# Substitutions in an antibody Fv modelled against Spaetzle

Target, the Spaetzle domain of Drosophila melanogaster protein spaetzle: FLCRSIRKLVYPKKGLRADDTWQLIVNNDEYKQAIQIEECEGADQPCDFAANFPQSYNPICKQHYTQQTLASIKSDGELDVVQNSFKIPSCCKCA

Starting Fv: VH: QITLKESGPTLVKPTQTLTLTCTFSGFSLSRPFTFLSWIRQPPGKALEWLALIYFGGKVTNNPSLKSRLTVTKDTSKNQVVLTMTNMDPVDTATYYCARSYDDLKLDYWGQGTLVTVSS VL: DIQMTQSPSSLSTSVGDRVTITCRASQGILEFLAWYQQKPGKAPKLLIYEADTLESGVASRFSGSGSGTDFTFTISSLQPEDVATYFCQQDFGLPLTFGQGTKLEIK

This is the structural model for those sequences.
């Protein structure tokens, strides 16, 4: 409401784990992991209705993330499928 | 219309520090699954990836140059800055910034800037 | 680091000919391979990603194939404007690495 967002269904092939490392996400013709995300339309921009805020308070729209466990592939030789926790865009909030 | 442009000095003396700015438009580094890389190409040679900054603000440098590279961003200005210390004539190259979205293929590139390192 | 070995290093052929360039990875990279075209004095242009997917706006005479370690880039019928250097890039892992390039010329 104060920050506009869009919801979409995505099939990412790479993601950022909770520990800030890159990993492959399994998504191919044989195995699909659909993820519903909510993405800020104006991340790091002033919130809507800024005139209603105290003059010393200048909040901006921030992209928030949740964790979701997904099948992933280690990228170092063995190509083993493992479960990992990934940062997934979850909502857009005024802060 | 996504655009990127590199700016900074075109001539640097050995041992000096290079600072290049990538100014971009048509996308935001705060958008999930968005990445920006710095890449260089010595005259007549292969491309070499230098560093990547991604939508969480985390930076990964090429290990072979790790101690020399610093990458910072200013999301409000749509700018990413590369700093490379202790320049040497072998660092003479065209420097590019390039975008990735959803994966790490480089779908939009700046025009590049030639940086010559000589005394 | 994943080494990308590209062949041939240069190629000279005639307009209308089929062109084939290969790229080999030092380890399995699944389908995470892109092909670029670079004309003199210009930035690279993405042609193909995920080994075989044509980037939007790229002519259909360009194609790619392969998975794992062995990849092929093909121009079905060479046109004069295709004179350039072509190279592959793996985006399977960091550091990103590129092939040495293939300089394509017309006889």
């Amino acid at each position: 409401f104060l920050c506009r967002s869009i919801r979409k269904l995505v099939y990412p092939k790479k993601g950022l784990r909770a520990d800030d490392t890159w990993q492959l996400i399994v998504n191919n013709d044989e195995y699909k992991q659909a993820i519903q995300i909510e993405e800020c339309e104006g991340a790091d921009q002033p919130c809507d209705f800024a005139a209603n805020f105290p003059q010393s308070y200048n909040p901006i729209c921030k992209q928030h993330y949740t964790q979701q466990t997904l099948a992933s592939i280690k990228s170092d030789g063995e190509l083993d499928v493992v479960q990992n926790s990934f940062k997934i865009p979850s909502c857009c909030k005024c802060a | 219309q996504i655009t990127l442009k590199e700016s900074g000095p075109t001539l640097v003396k050995p041992t000096q520090t290079l600072t290049l700015t990538c100014t971009f438009s048509g996308f935001s580094l705060s958008r999930p699954f968005t990445f920006l890389s710095w890449i260089r190409q010595p005259p007549g040679k292969a491309l070499e990836w230098l560093a990547l900054i991604y939508f969480g603000g985390k930076v990964t440098n090429n290990p072979s140059l790790k101690s020399r590279l610093t990458v910072t961003k200013d999301t409000s200005k749509n700018q990413v800055v590369l700093t490379m210390t202790n320049m040497d004539p072998v660092d003479t190259a065209t420097y590019y910034c390039a975008r990735s979205y959803d994966d790490l293929k480089l779908d939009y590139w700046g025009q590049g800037t030639l940086v010559t390192v000589s005394s | 680091d994943i080494q990308m070995t590209q062949s041939p290093s240069s190629l000279s052929t005639s307009v209308g000919d089929r062109v084939t360039i290969t790229c080999r990875a030092s380890q399995g990279i699944l389908e995470f391979l892109a092909w670029y075209q670079q004309k003199p004095g210009k930035a690279p242009k993405l042609l193909i990603y995920e080994a075989d997917t044509l980037e939007s706006g790229v002519a259909s005479r360009f194609s790619g194939s392969g998975s794992g370690t062995d990849f092929t880039f093909t121009i079905s019928s060479l046109q004069p404007e295709d004179v350039a250097t072509y190279f592959c890039q793996q985006d399977f892992g960091l550091p990103l690495t590129f092939g040495q390039g293939t300089k394509l010329e017309i006889k």

Numbering is sequential along each chain. Antibody residues are marked heavy or light, and all others belong to the target. Initially, the heavy chain covered nonpolar and aromatic strand residues (L16, W22, Y65, P89) and reached the acidic D20, E39 and D44. The light chain met K13, K14, L24, S75 and L79.

All structures and binding outcomes were computed predictions, not measurements.

## Trial 1: light L30A, E31Y and F92W

Computed against the starting Fv, this set was strongly negative for binding. Light L30 had contacted L79, light E31 had formed a salt bridge with K13, and light F92 had rested on L24, S75 and L79. The variant could not be placed reliably, leaving the responsible substitution unknown.

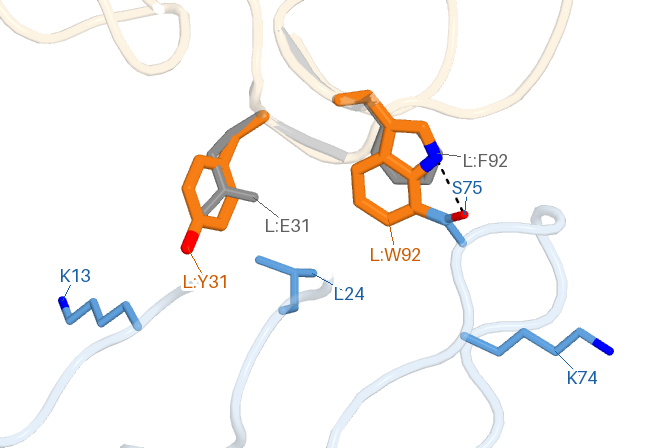
Light F92W and E31Y near target K13, L24, K74 and S75, with the old binder laid onto the new pose, old side chains gray, new ones orange and target residues blue. Here and below, any dashes link polar atoms that lie close in one sampled model; the description keeps to bonds found in a majority of the models.

## Trial 2: heavy L104D

Carrying heavy L104D, the modelled complex appeared about as stable as the running best, which was retained. The CDR-H3 leucine had only grazed K14 and W22, whereas aspartate formed a salt bridge with K14. Light D91 lost its own bridge to that lysine, suggesting that one ion pair simply replaced another.

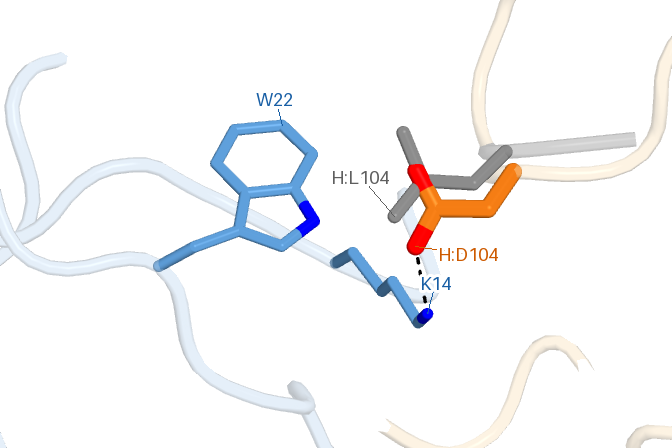
Heavy L104D beside target K14 and W22.

## Trial 3: heavy F33L and light F32M

Much weaker binding was computed for this pair. Heavy F33 in CDR-H1 had lain against P89, and light F32 in CDR-L1 against K13, K14 and L24. Aliphatic side chains may have replaced these flat rings poorly, but no dependable structure emerged to show it.

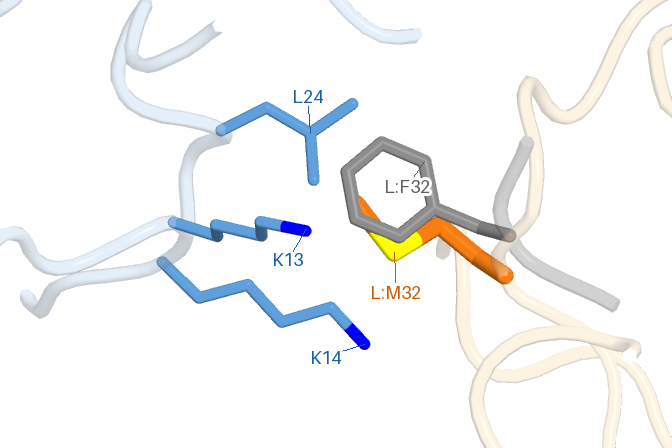
Light F32M beside target K13, K14 and L24.

## Trial 4: heavy F35A and L104Y, light D91A

Introducing these substitutions was predicted to lower binding. Heavy A35 still touched W22, and heavy Y104 packed against that residue and hydrogen-bonded to its backbone. Light A91, however, gave up the salt bridge and backbone hydrogen bond to K14. The Fv shifted, breaking the heavy S30 bond to D44 and the heavy R31 bridge to E39. These polar losses may have outweighed the gains.

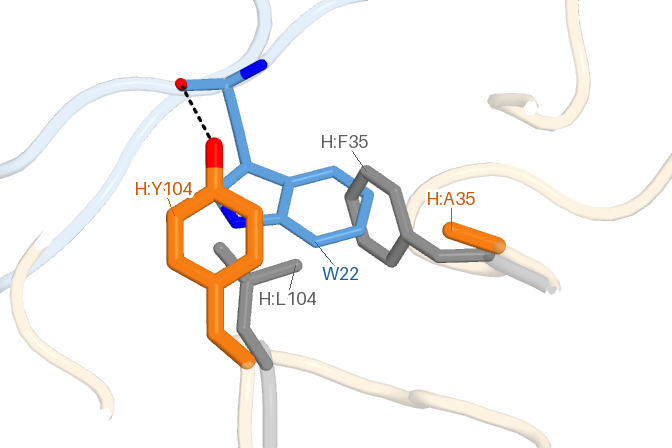
Heavy L104Y and F35A near target W22, with the old binder laid onto the new pose.

## Trial 5: heavy F35S, light D91S and G93S

Computed against the running best, this set was roughly flat for binding and was not kept. In a shifted pose, heavy S35 exchanged packing on W22 for a hydrogen bond to K14, perhaps offsetting the lost light D91 salt bridge. Light S91 and light S93 only brushed L24 and D76, respectively.

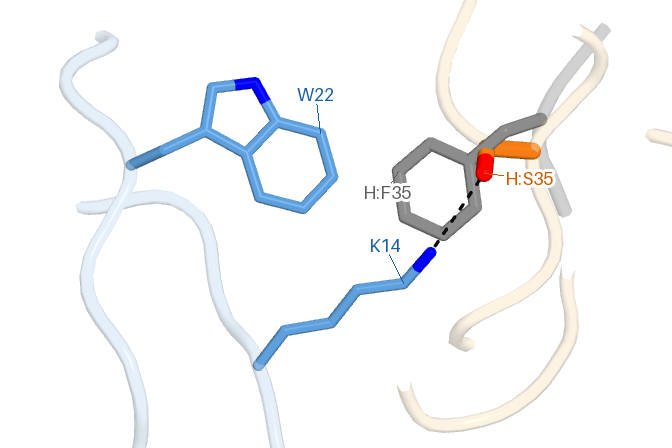
Heavy F35S beside target K14 and W22.

## Trial 6: heavy Y54F, light E31I and F92R

With these substitutions, the modelled complex appeared far less stable than the running best. Heavy Y54 lost the hydroxyl that probably bonded to the D20 backbone, light E31 lost the charge that paired with K13, and a cation replaced light F92 beside L24 and L79. The new pose was too uncertain to distinguish these possible causes.

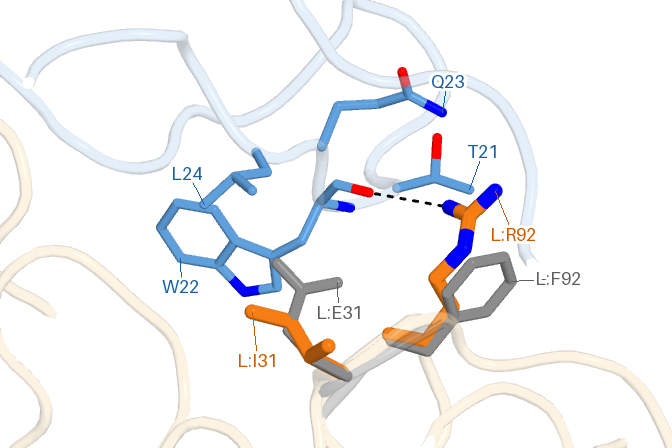
Light F92R and E31I near target T21, W22, Q23 and L24, with the old binder laid onto the new pose.

## Trial 7: light E50T

Essentially unaltered binding was computed for light E50T, and the running best stood. The CDR-L2 glutamate had formed a salt bridge with K13, which the shorter, neutral threonine scarcely reached. Compensation may have come from heavy Y101, which gained hydrogen bonds to K8 and E39, and heavy D103, which met K14.

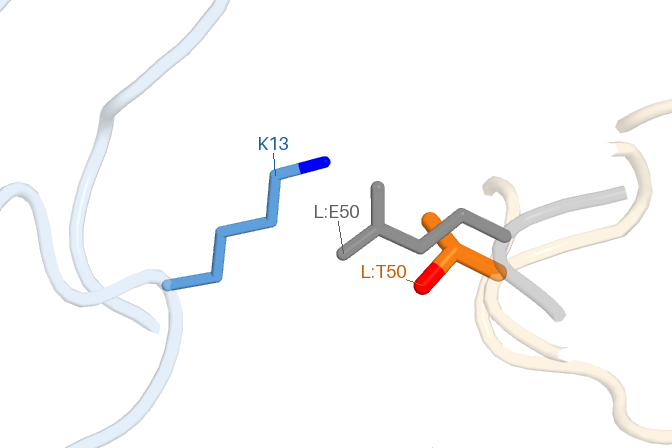
Light E50T beside target K13.

## Trial 8: heavy D102Y, light D91Y and F92H

Introducing this set was predicted to lower binding sharply. Heavy D102 had lightly touched P12 and K14, light D91 had paired with K14, and light F92 had covered L24, S75 and L79. Replacing both acids near the lysine with bulky rings was plausibly costly, although the new contacts could not be established.

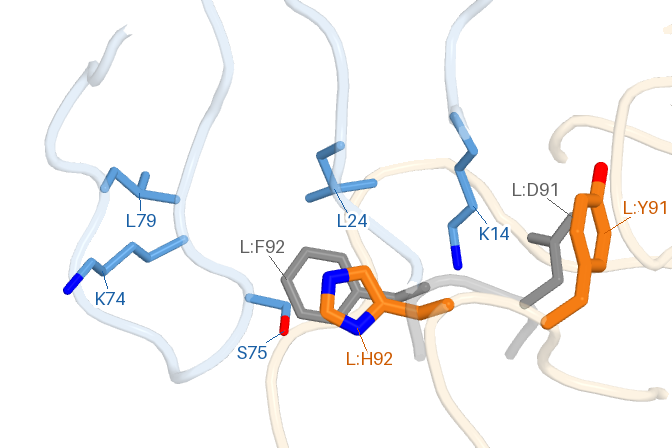
Light F92H and D91Y beside target K14, L24, K74, S75 and L79.

## Trial 9: light F92Q

Computed against the running best, light F92Q was positive for binding and was carried forward. This CDR-L3 position left L24, S75 and L79 to pack against W22, hydrogen-bonding to its backbone through both main chain and side chain. A glutamine amide suits the exposed backbone of a strand, which may explain the gain.

The Fv also moved. Heavy F33 reached L16 and W22, and heavy F55 reached K87, while heavy R31 lost both its bridge to E39 and its proximity to the like-charged K8.

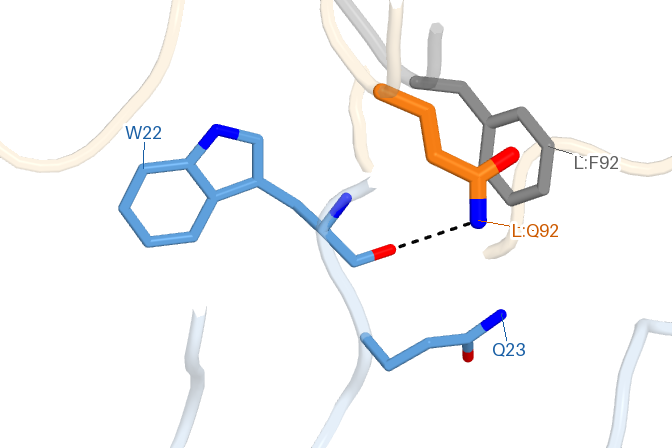
Light F92Q near target W22 and Q23, with the old binder laid onto the new pose.

## Trial 10: heavy K105R and light Q92R

Carrying this pair, the modelled complex appeared far less stable than the running best. Heavy K105R preserved a positive charge that had sat near K14, while light Q92R replaced the amide bonded to the W22 backbone with a longer, charged group. That exchange was a plausible cause, but it was not isolated and no trustworthy pose resulted.

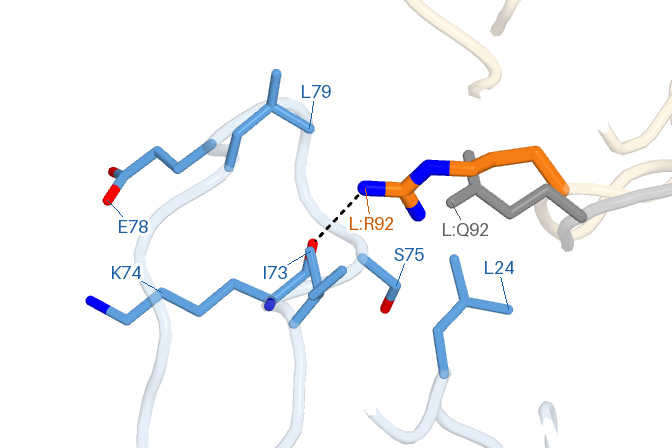
Light Q92R near target L24, I73, K74, S75, E78 and L79, with the old binder laid onto the new pose.

## Trial 11: heavy Y54F and D103T, light Q92R

Much weaker binding was computed for this set. Heavy Y54 had hydrogen-bonded to D20, heavy D103 had bridged to K14, and light Q92 had held the W22 backbone. Disturbing these polar anchors together may have been too much, though the variant's placement remained unresolved.

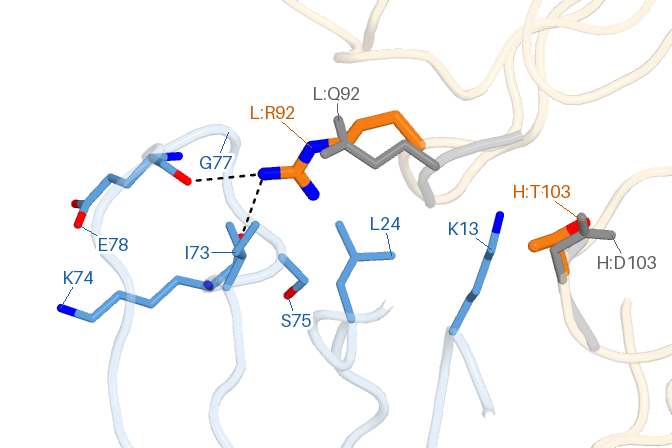
Light Q92R and heavy D103T with target K13, L24, I73, K74, S75, G77 and E78, the old binder laid onto the new pose.

## Trial 12: heavy Y54H, T60R and D103T

Introducing these substitutions was predicted to raise binding, and all were carried forward. In CDR-H2, heavy H54 kept a hydrogen bond to D20. Heavy T60 had made no consistent contact, whereas the longer arginine formed a salt bridge with D20, as heavy K58 lost its own, and bonded to the A18 backbone.

Heavy T103 packed against K14 and W22, and heavy D102 took over the bridge to K14. Extending the interface while preserving charge pairing probably helped, but no single substitution could be credited.

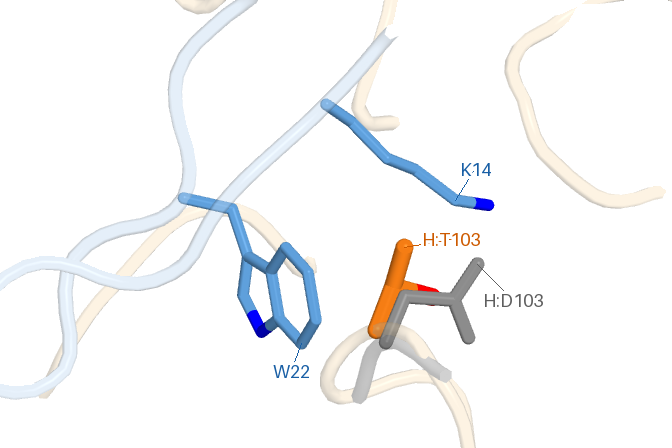
Heavy D103T beside target K14 and W22.

## Trial 13: heavy F33Q and light L94T

Computed against the running best, this pair was negative for binding. Heavy F33 had spanned L16, W22 and P89, whereas glutamine retained only W22. Light position 94 merely skimmed D20 before and after, so lost nonpolar packing at heavy 33 seemed the likelier cause.

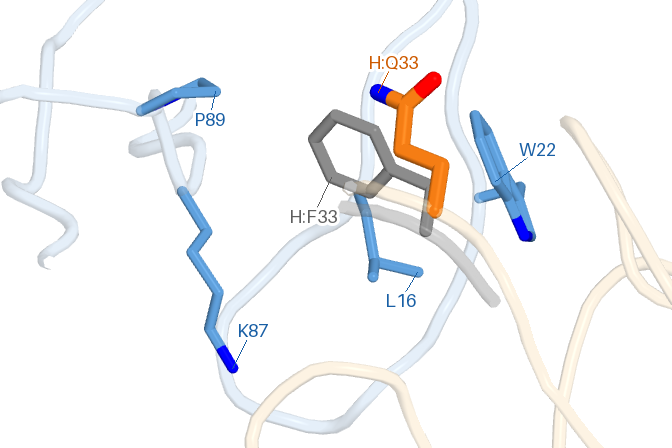
Heavy F33Q beside target L16, W22, K87 and P89.

## Trial 14: heavy T103M

Carrying heavy T103M, the modelled complex appeared far less stable than the running best. Threonine had contacted K14 and W22, but methionine kept only K14. Heavy P32 also parted from Q63 and Y65, and light F32 from K14, suggesting that the longer side chain disturbed the seating of both chains.

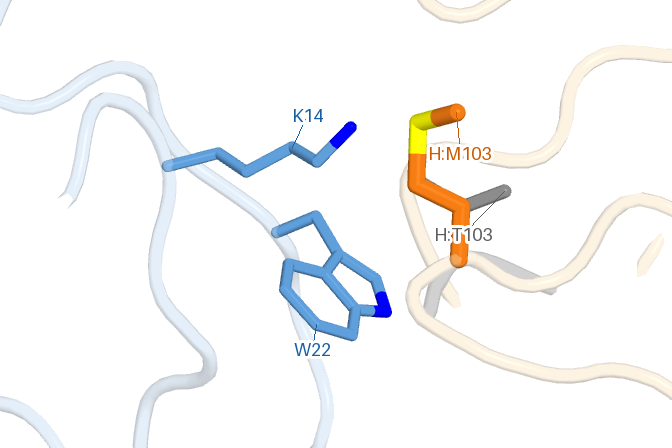
Heavy T103M beside target K14 and W22.

## Trial 15: heavy S30H, F55T and T103E

Much weaker binding was computed for this combination. Heavy S30 had hydrogen-bonded to D44, heavy F55 had lain against L16, Y65 and K87, and heavy T103 had fitted beside K14 and W22. Enlarging the small residues while removing the ring may have spoiled the fit, but no reliable model showed how.

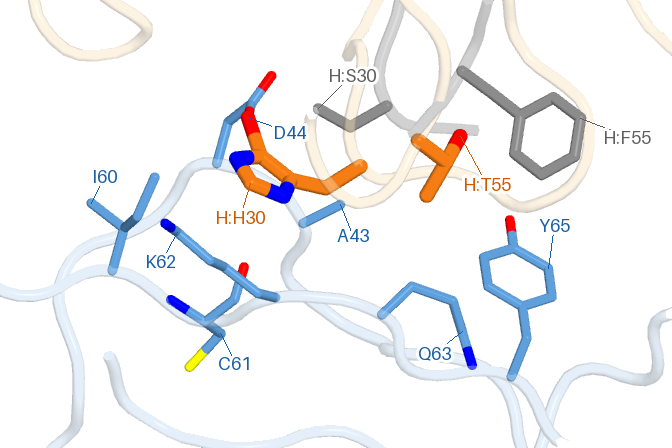
Heavy S30H and F55T beside target A43, D44, I60, C61, K62, Q63 and Y65.

## Trial 16: heavy S30K and R60Y, light E50Q

Introducing this set was predicted to lower binding greatly. It removed the serine bonded to D44, the arginine paired with D20 and the glutamate that by then paired with K14. The Fv had no well-defined placement, so lost charge complementarity remained only a possible explanation.

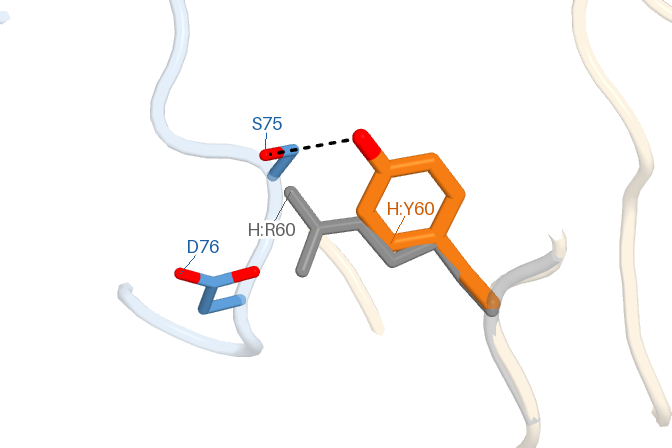
Heavy R60Y near target S75 and D76, with the old binder laid onto the new pose.

## Trial 17: heavy L104Y and light E31I

Computed against the running best, this pair was positive for binding and was carried forward. Heavy Y104 kept the leucine's contact with W22, added packing against D20 and hydrogen-bonded to the D20 backbone. Light I31 touched L24 as glutamate had, but offered a nonpolar surface.

Heavy F35 regained W22 and heavy D102 added a backbone hydrogen bond to K14, although heavy R60 released A18 and heavy K105 approached the like-charged K14. Either substitution could have contributed. Each had appeared in an unfavorable set (trials 4 and 6), with different partners and surroundings.

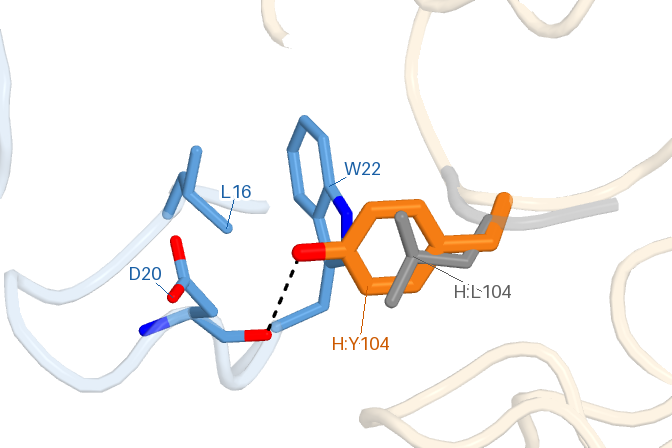
Heavy L104Y beside target L16, D20 and W22.

## Trial 18: heavy P32A, light Q92F and G93S

With these substitutions, the modelled complex appeared less stable than the running best. Heavy P32 had contacted E39, Q63, Y65 and P89, whereas alanine reached only Y65. Light F92 preserved the main-chain hydrogen bond to W22 but could not supply the side-chain one. Its new contact with S75, and that of light S93 with T21, apparently did not compensate.

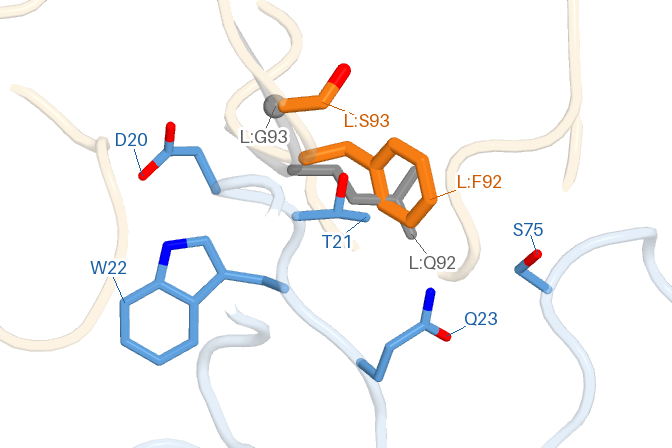
Light Q92F and G93S beside target D20, T21, W22, Q23 and S75.

## The resulting Fv and the target's preferences

The best design overall came from trial 17: VH: QITLKESGPTLVKPTQTLTLTCTFSGFSLSRPFTFLSWIRQPPGKALEWLALIHFGGKVRNNPSLKSRLTVTKDTSKNQVVLTMTNMDPVDTATYYCARSYDTYKLDYWGQGTLVTVSS VL: DIQMTQSPSSLSTSVGDRVTITCRASQGILIFLAWYQQKPGKAPKLLIYEADTLESGVASRFSGSGSGTDFTFTISSLQPEDVATYFCQQDQGLPLTFGQGTKLEIK

It carried heavy Y54H, T60R, D103T and L104Y with light E31I and F92Q. Its predicted binding was far better than that of the starting Fv, and its interface was modelled with confidence.

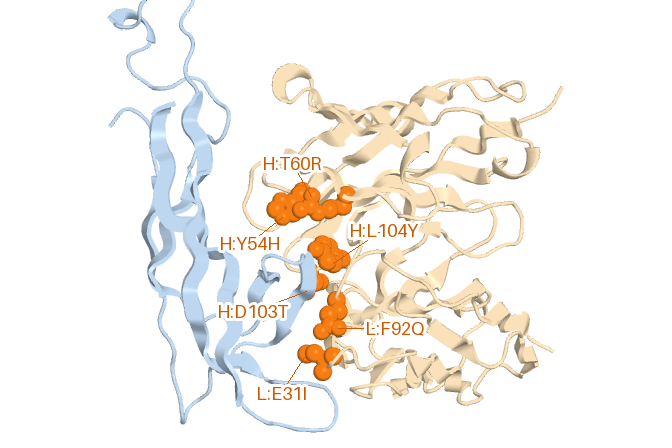
The whole final complex, with the target pale blue, the binder pale orange and side chains that differ from the start as orange spheres.

The predictions favored an interface centred on W22 and its strand. Heavy F33, F35 and F55 supplied aromatic packing across L16, W22, Y65 and P89, supported by heavy P32, while light L30, I31 and F32 gave L24 nonpolar partners. Side chains able to bond to the strand's backbone were favored: glutamine at light 92, the only gain isolated by a single substitution, and probably tyrosine at heavy 104.

Around this core, the preferred model matched target charges, with heavy R60 at D20 and the acidic heavy D102 and light E50 at K14, and it kept the small, polar heavy S30 at D44. Merely exchanging one partner of K14 for another brought no predicted gain. At heavy 103, compact threonine was strongly preferred to methionine.

On the weaker evidence of combined substitutions, the predictions also favored avoiding arginine at light 92, loss of the rings at heavy 32, 33 and 55 or light 32, and removal of several polar anchors without replacement.